The target was a DUF7674 domain-containing protein from Gemmatimonas aurantiaca. Its site spanned several helices and the adjoining loops, mixing hydrophobic patches with charged side chains and exposed backbone.

Target sequence: MLTTAEVMSKLQSIAPGFGEYWNDPENLFRADDGSFTFHGMFVEFSHYVREEFELLDEATRVQLFQFAEECAAHRQRSDTELSNAVYTCFIENLTNEPISAQIRSYLGPKSLALFDAWDNPAGPDAA

Starting minibinder, 72 residues: LRRRVDFLMEQLEKLEGMAERIEAAAEAEDGEAYEWLLQRFILFAAVLRPATEKAARLIRKELRDGRDGRRR

Computed backbone of the complex, before any changes:
């Protein structure tokens, strides 16, 4: 079972530049007492990835999306919240952006299935 | 702060988009999609509420500090 602290430590290990975003006192997804949720961390991580993707080296891109896929696949009962956060707050937030096409090639199978369902613009004619 | 508020507004727009997808799933009578989307909508909204409250506190603080630090 992964904790919020363990996942945050892993994200910053993979992408050290995320620490700058996360520790910013204006980070809206970290409470004033320093507490946070899986959902909040992945919303903020999605912000970081959206802004910095083109500056990340290949190894970092591969590792971060592989870790996200591992989190999304983590199906144990106590980790349903983690999987939900990755889908809802990370993968979904990476759709419909200028960089979305580049990101698609890095997604594992679970992430890709959600990404493709969401990256089609939500319009009345999406049926 | 402004960039962070702009990002928050984008998240609120995405929440609205999720509501539209929930309605589409209901119209298609796709109960599995409906349940999945509704659960995610609820959890996403729960994240955005405290983020909005923090944004309000930071905005109020910036306005107060602006008055006090005006002569910088």
């Amino acid at each position: 079972m992964l904790t919020t602290a363990e996942v945050m430590s892993k994200l910053q290990s993979i992408a050290p530049g995320f620490g700058e975003y996360w520790n910013d006192p204006e980070n809206l997804f970290r409470a004033d007492d320093g507490s946070f949720t899986f959902h909040g961390m992945f919303v903020e991580f999605s912000h970081y990835v959206r802004e910095e993707f083109e500056l990340l080296d290949e190894a970092t891109r591969v590792q971060l999306f592989q870790f996200a896929e591992e989190c999304a696949a983590h199906r144990q009962r106590s980790d349903t919240e983690l999987s939900n956060a990755v889908y809802t707050c990370f993968i979904e937030n990476l759709t419909n952006e200028p960089i979305s096409a580049q990101i698609r090639s890095y997604l594992g199978p679970k992430s890709l299935a959600l990404f493709d369902a969401w990256d089609n613009p939500a319009g009345p004619d999406a049926a | 702060l402004r960039r962070r508020v702009d990002f928050l507004m984008e998240q609120l727009e995405k929440l609205e988009g999720m509501a539209e997808r929930i309605e589409a799933a209901a119209e298609a009578e796709d109960g599995e999609a409906y349940e999945w989307l509704l659960q995610r909508f609820i959890l996403f909204a729960a994240v955005l509420r405290p983020a909005t409250e923090k944004a309000a506190r930071l905005i109020r603080k910036e306005l107060r500090d602006g008055r006090d630090g005006r002569r910088r």

Nothing here was measured; all structures and effects on binding were predicted. The binder met the site with two helices. Each design carried one or two replacements in the binder and was compared with the parent, meaning the best design up to that point.

The first design carried K54E and L58M, and predicted binding dropped. Binder K54, in helix 2, had hydrogen-bonded to the backbone of target P25, N27 and R30. Glutamate cannot donate such bonds and kept only the packing against target L28. At position 58, contact shifted from target E26 to L28, and binder R57 lost its salt bridge to target D32. The lysine was the likelier loss, and neither replacement was kept.

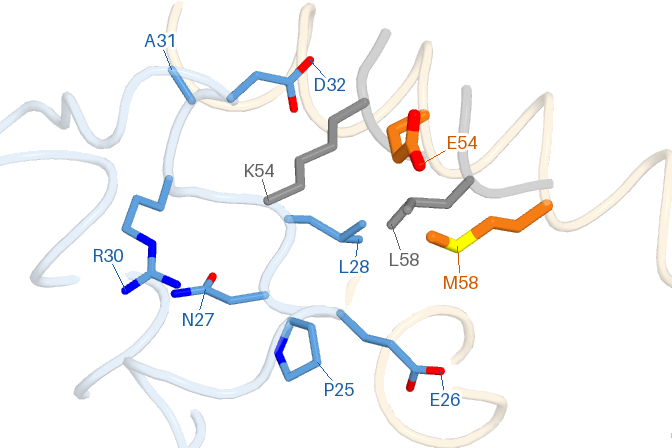
K54E and L58M beside target P25 to L28 and R30 to D32, with old side chains gray, new ones orange and target residues blue. Throughout, dashed lines are the polar contacts of just the one model drawn; the text counts only contacts that most of the models share.

Between the parent and the R21L, A51M design, the better predicted binder was the parent, by far. Leucine 21 still lay against target W118 but could not reproduce the arginine's hydrogen bonds to the A117 and W118 backbone. Methionine 51 touched target L28 and F29 as alanine had, while binder V47 and L48 lost F29, possibly through crowding.

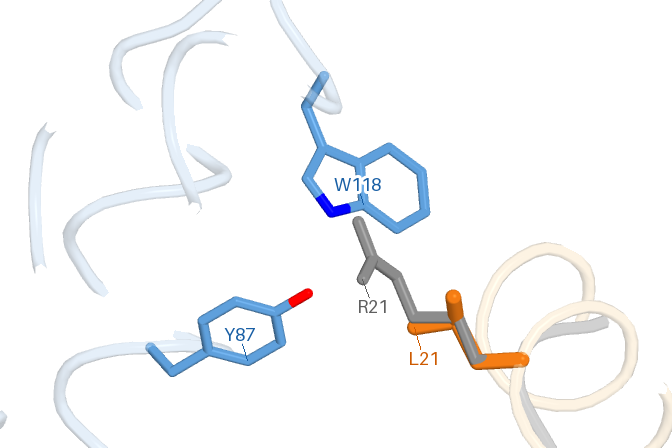
R21L near target Y87 and W118, with the old binder laid onto the new pose.

Computed affinity after L1I and Q11I stood below that of the parent. Isoleucine 11 remained against target V43 but could only pack against N93, to which glutamine had hydrogen-bonded, suggesting that a polar tip suited this spot. Isoleucine 1 kept its backbone bond to target E26 without the packing, and binder R40 lost its hydrogen bond to target T88. The design was discarded.

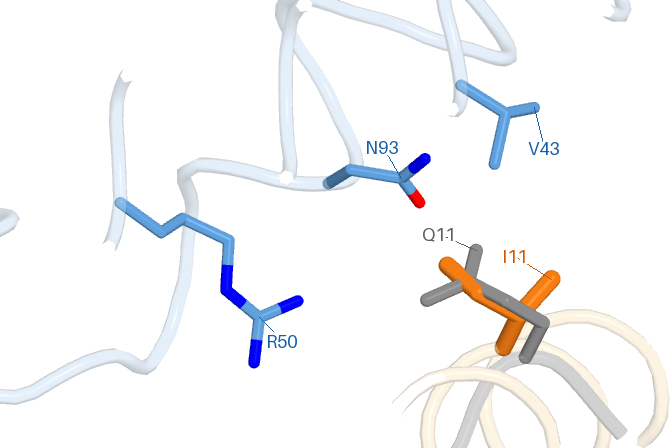
Q11I with target V43, R50 and N93.

Q39D was predicted to leave the interaction essentially as it was. The helix 2 glutamine had only grazed target N84, and aspartate made no lasting contact, so little appeared to be at stake. The parent was retained.

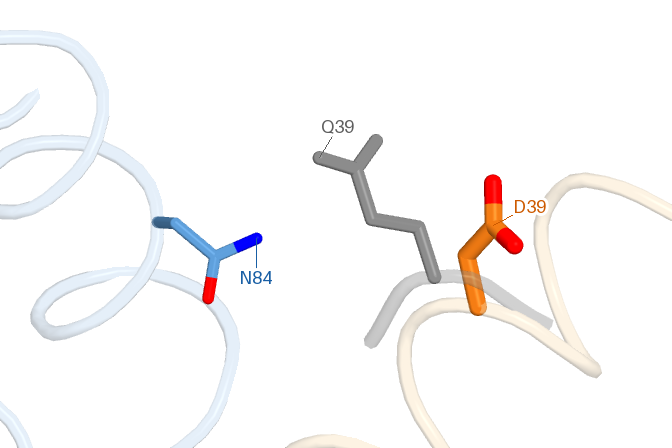
Q39D beside target N84.

With L43E, modelled binding improved relative to the parent. The helix 2 leucine had scarcely reached target H39 and N84, whereas glutamate hydrogen-bonded to both and packed against H39. Binder W36 and R40 also gained contact with N84. A carboxylate presumably suited these polar side chains better than a hydrocarbon unable to accept hydrogen bonds. This design became the parent.

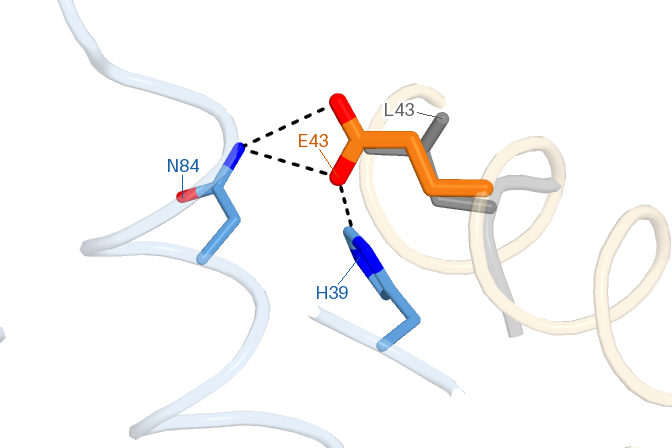
L43E with target H39 and N84.

F7H with K54T amounted to a predicted impairment. Binder F7, in helix 1, had nestled among target F29, V43, H47 and R50; the smaller, more polar histidine touched H47 and hydrogen-bonded to R50 but left the hydrophobic pair. Threonine 54, probably too short, made none of the lysine's bonds to the target loop backbone. Either could have been responsible, and both were dropped.

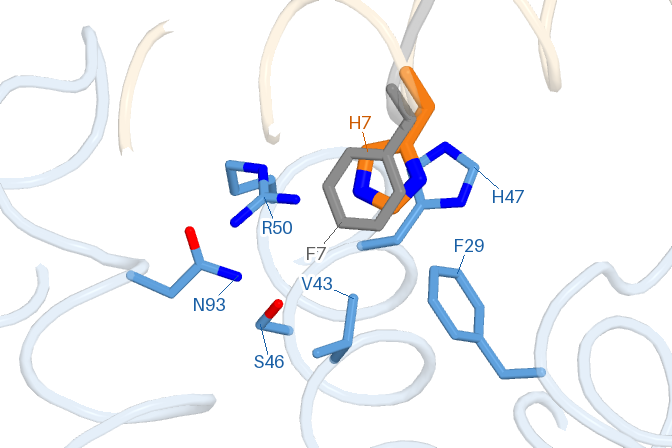
F7H among target F29, V43, H47 and R50.

G17E and Y34F were tried together, and binding rose in the model. Glutamate 17 packed against target W118, where glycine had offered no side chain, and it may also have steadied helix 1, since glycine favors helices poorly. Position 34 made no lasting target contact before or after. Their contributions were not separated, and both passed into the new parent.

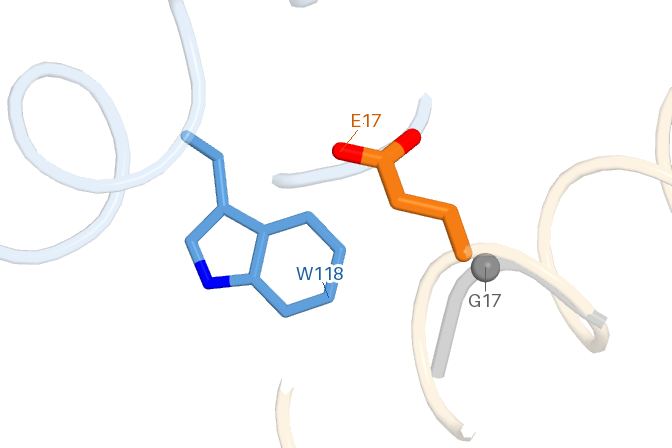
G17E beside target W118.

Of the R3H, R40Y design and its parent, the parent was expected to bind much better. Binder R3 and R40 had formed salt bridges with target E51 and E92, respectively. Histidine 3 merely brushed target H47, while tyrosine 40 packed against target Y87, T88 and W118 but lacked the arginine's hydrogen bond to T88. The aromatic packing apparently could not make up for the lost charge pairs.

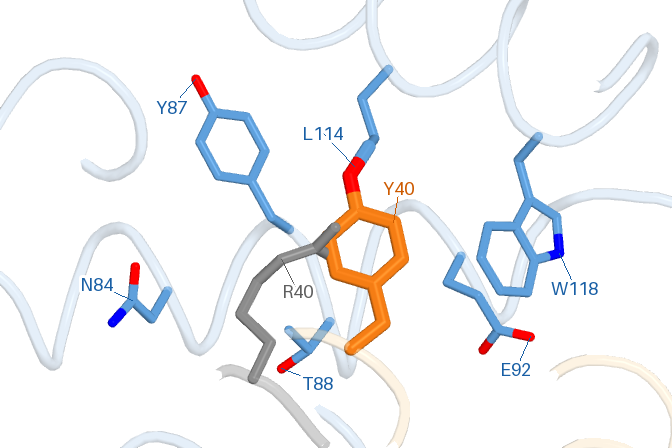
R40Y among target N84, Y87, T88, E92 and W118.

After L37W and A55K, predicted affinity lay below the parent's. Tryptophan 37 rested on target W118, which leucine had only skimmed, and lysine 55 touched target L28 as alanine had. These contacts did not explain the decline, although binder R4 lost target L28 and binder M18 lost target T88, hinting that the added bulk disturbed neighbors. Neither replacement was kept.

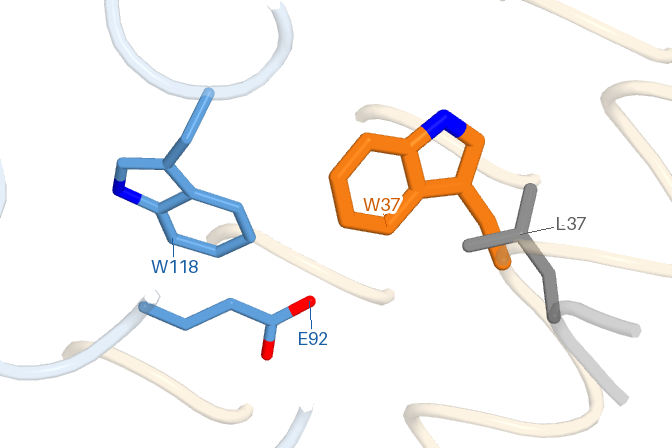
L37W near target E92 and W118.

The computed effect of L8I and L58I was to weaken the interaction. The isoleucines kept the leucines' partners, target L28 and E26, respectively. However, binder L1 lost its backbone bond to E26, binder R4 lost its bond to the target Y21 backbone, and binder E62 came close to the similarly charged E26. Branching nearer the backbone may have shifted the fit against this loop. The parent stood.

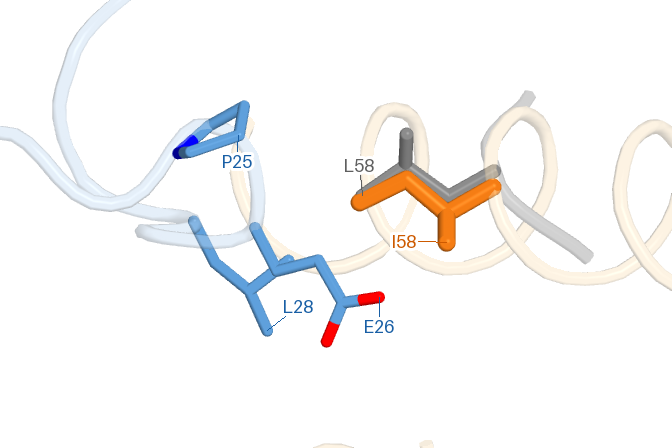
L58I with target P25, E26 and L28.

For L1K with F7Y, predicted binding improved on the parent. Tyrosine 7 gave up target F29 but stayed against V43, H47 and R50, adding hydrogen bonds to S46 and the H47 backbone. Lysine 1 packed against target E26 in place of a backbone bond. The new hydroxyl was a plausible source of the gain, though it was never tested alone. Both replacements were carried forward.

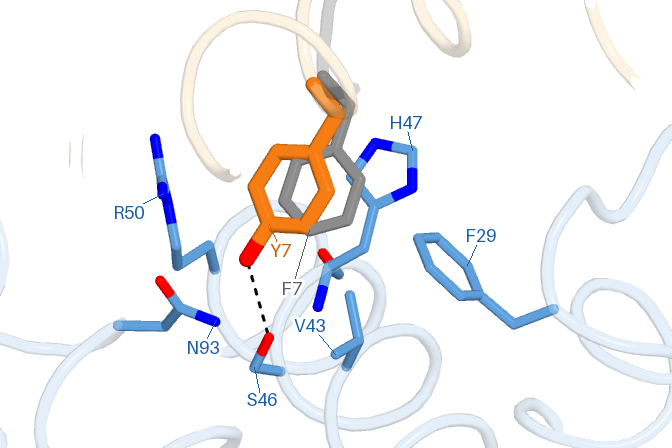
F7Y among target F29, V43, S46, H47 and R50.

When Y7H and V47Y were tried, modelled binding fell sharply. Histidine 7 engaged only target H47, giving up V43, S46 and R50. Tyrosine 47 reached beyond the valine's partner, target H39, to F29, V43 and C89, yet this wider contact did not rescue the design, which was discarded. As before, histidine seemed a poor substitute for a larger ring at position 7, although the bulk at 47 may also have hurt.

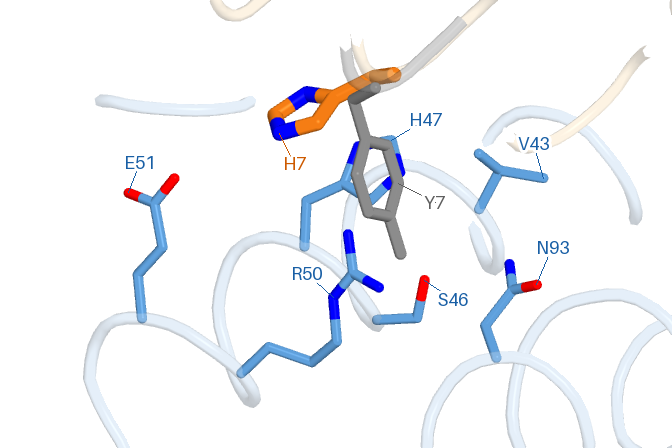
Y7H with target V43, S46, H47 and R50.

Between the parent and the Y7F, K14H design, the prediction favored neither. Phenylalanine 7 regained target F29 but lost R50 and the tyrosine's hydrogen bonds. Histidine 14, replacing a loosely engaged lysine, hydrogen-bonded to target E92 and the T88 backbone and packed against W118. A loss and a gain may have cancelled, or both may have been minor. The parent was kept.

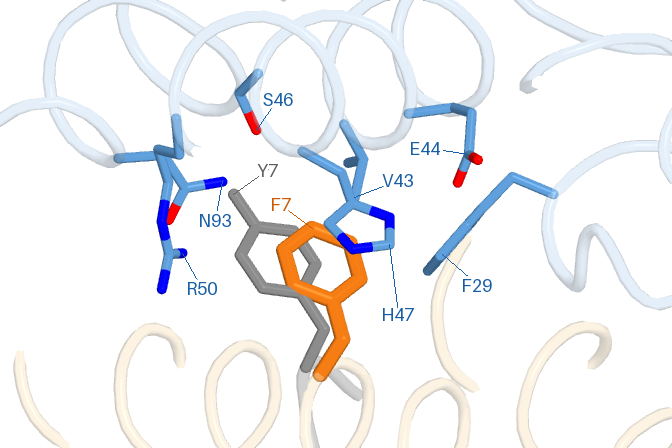
Y7F among target F29, V43, S46, H47 and R50.

F44Y with K54E gave a severe predicted impairment and was not pursued. The design could not be placed reliably on the target, so its contacts were unknown. In the parent, binder F44 lay against target T88 and C89, where an added hydroxyl might not fit, and binder K54 donated hydrogen bonds to the target loop that glutamate could not supply.

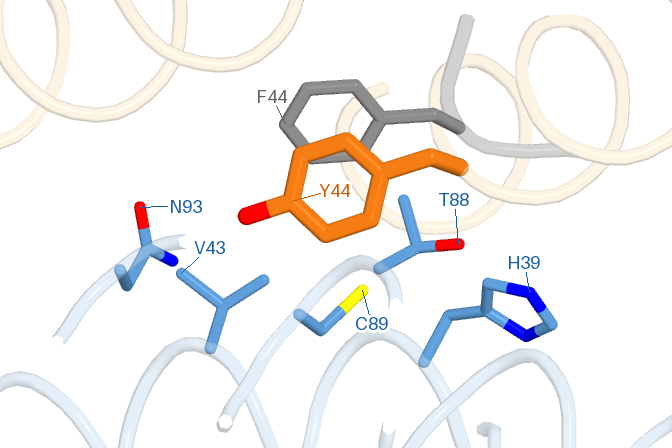
F44Y near target H39, V43, T88 and C89, with the variant laid onto the parent's pose.

Expected affinity after R4I and K54Y stood far below the parent's, and again no trustworthy arrangement of the complex emerged. Binder R4 had formed salt bridges with target D24 and E44 and a hydrogen bond to the Y21 backbone, while K54 held the neighboring loop. Removing both positive side chains probably left this region without an anchor. The parent remained.

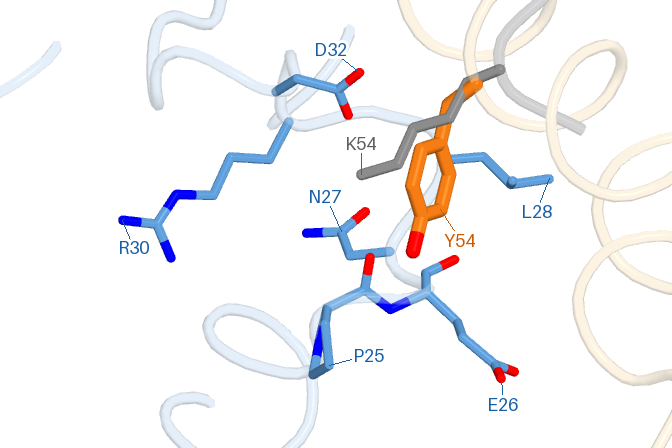
K54Y near target P25, N27, L28 and R30, with the variant laid onto the parent's pose.

E43N and R57K together were predicted to weaken the interaction. Lysine 57 preserved the salt bridge to target D32. The shorter, neutral asparagine 43 still touched target H39 but hydrogen-bonded to neither H39 nor N84, and binder W36 also lost its bond to N84. Given the earlier result for L43E, position 43 was the likelier cause. Both replacements were dropped.

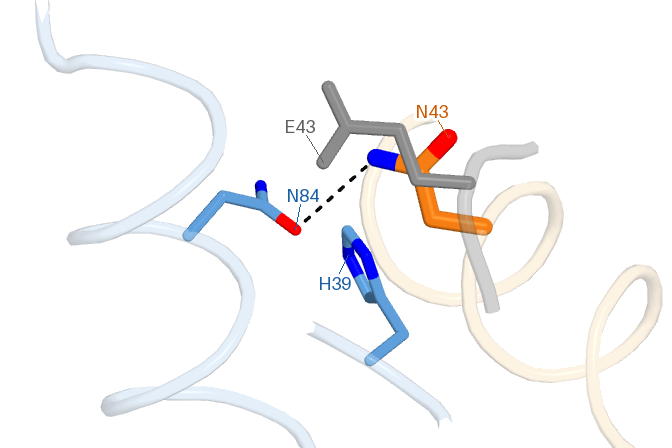
E43N with target H39 and N84.

With R4M and K14R, computed binding deteriorated greatly relative to the parent. Arginine 14 gained salt bridges to target E92 and E97 and hydrogen bonds to N93 and T95. Methionine 4, however, only packed against target E26 and L28, without the arginine's bonds to Y21, D24 and E44, and binder E10 lost its salt bridge to target R50. The new network apparently could not offset these losses, and the design was set aside.

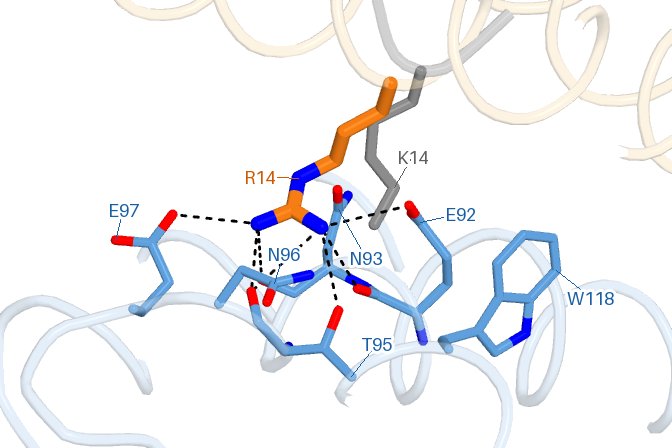
K14R among target E92, N93, T95 and E97.

The best design overall combined L1K, F7Y, G17E, Y34F and L43E. It was predicted to bind far better than the starting design, with a confidently modelled interface.

Final sequence: KRRRVDYLMEQLEKLEEMAERIEAAAEAEDGEAFEWLLQRFIEFAAVLRPATEKAARLIRKELRDGRDGRRR

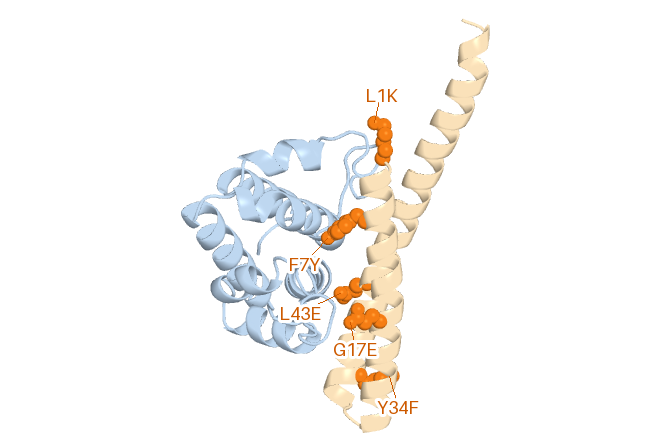
The whole final complex, with the target pale blue, the binder pale orange and side chains that differ from the start as orange spheres.

Taken together, the predictions favored a binder that surrounded a hydrophobic center with long, charged side chains. On helix 1, this meant arginine at 4 for target D24 and E44, tyrosine or perhaps phenylalanine at 7 against target V43 and H47, glutamine at 11 for target N93, and glutamate at 17 and arginine at 21 beside target W118. On helix 2, it meant arginine at 40 for target E92, glutamate at 43 for target H39 and N84, phenylalanine at 44 against target T88 and C89, and lysine at 54 for the target loop backbone. Only the glutamate at 43 was established by a lone replacement; the other preferences were inferred from pairs.

The predictions disfavored removing the positive side chains at binder positions 4, 21, 40 and 54, placing histidine at 7, and exchanging the leucines at 8 and 58 together for isoleucine. Designs that enlarged the small residues at 47, 51 or 55 also fared worse. Extra contacts in one place did not rescue predicted binding when the salt bridges of R4 or R40 were given up.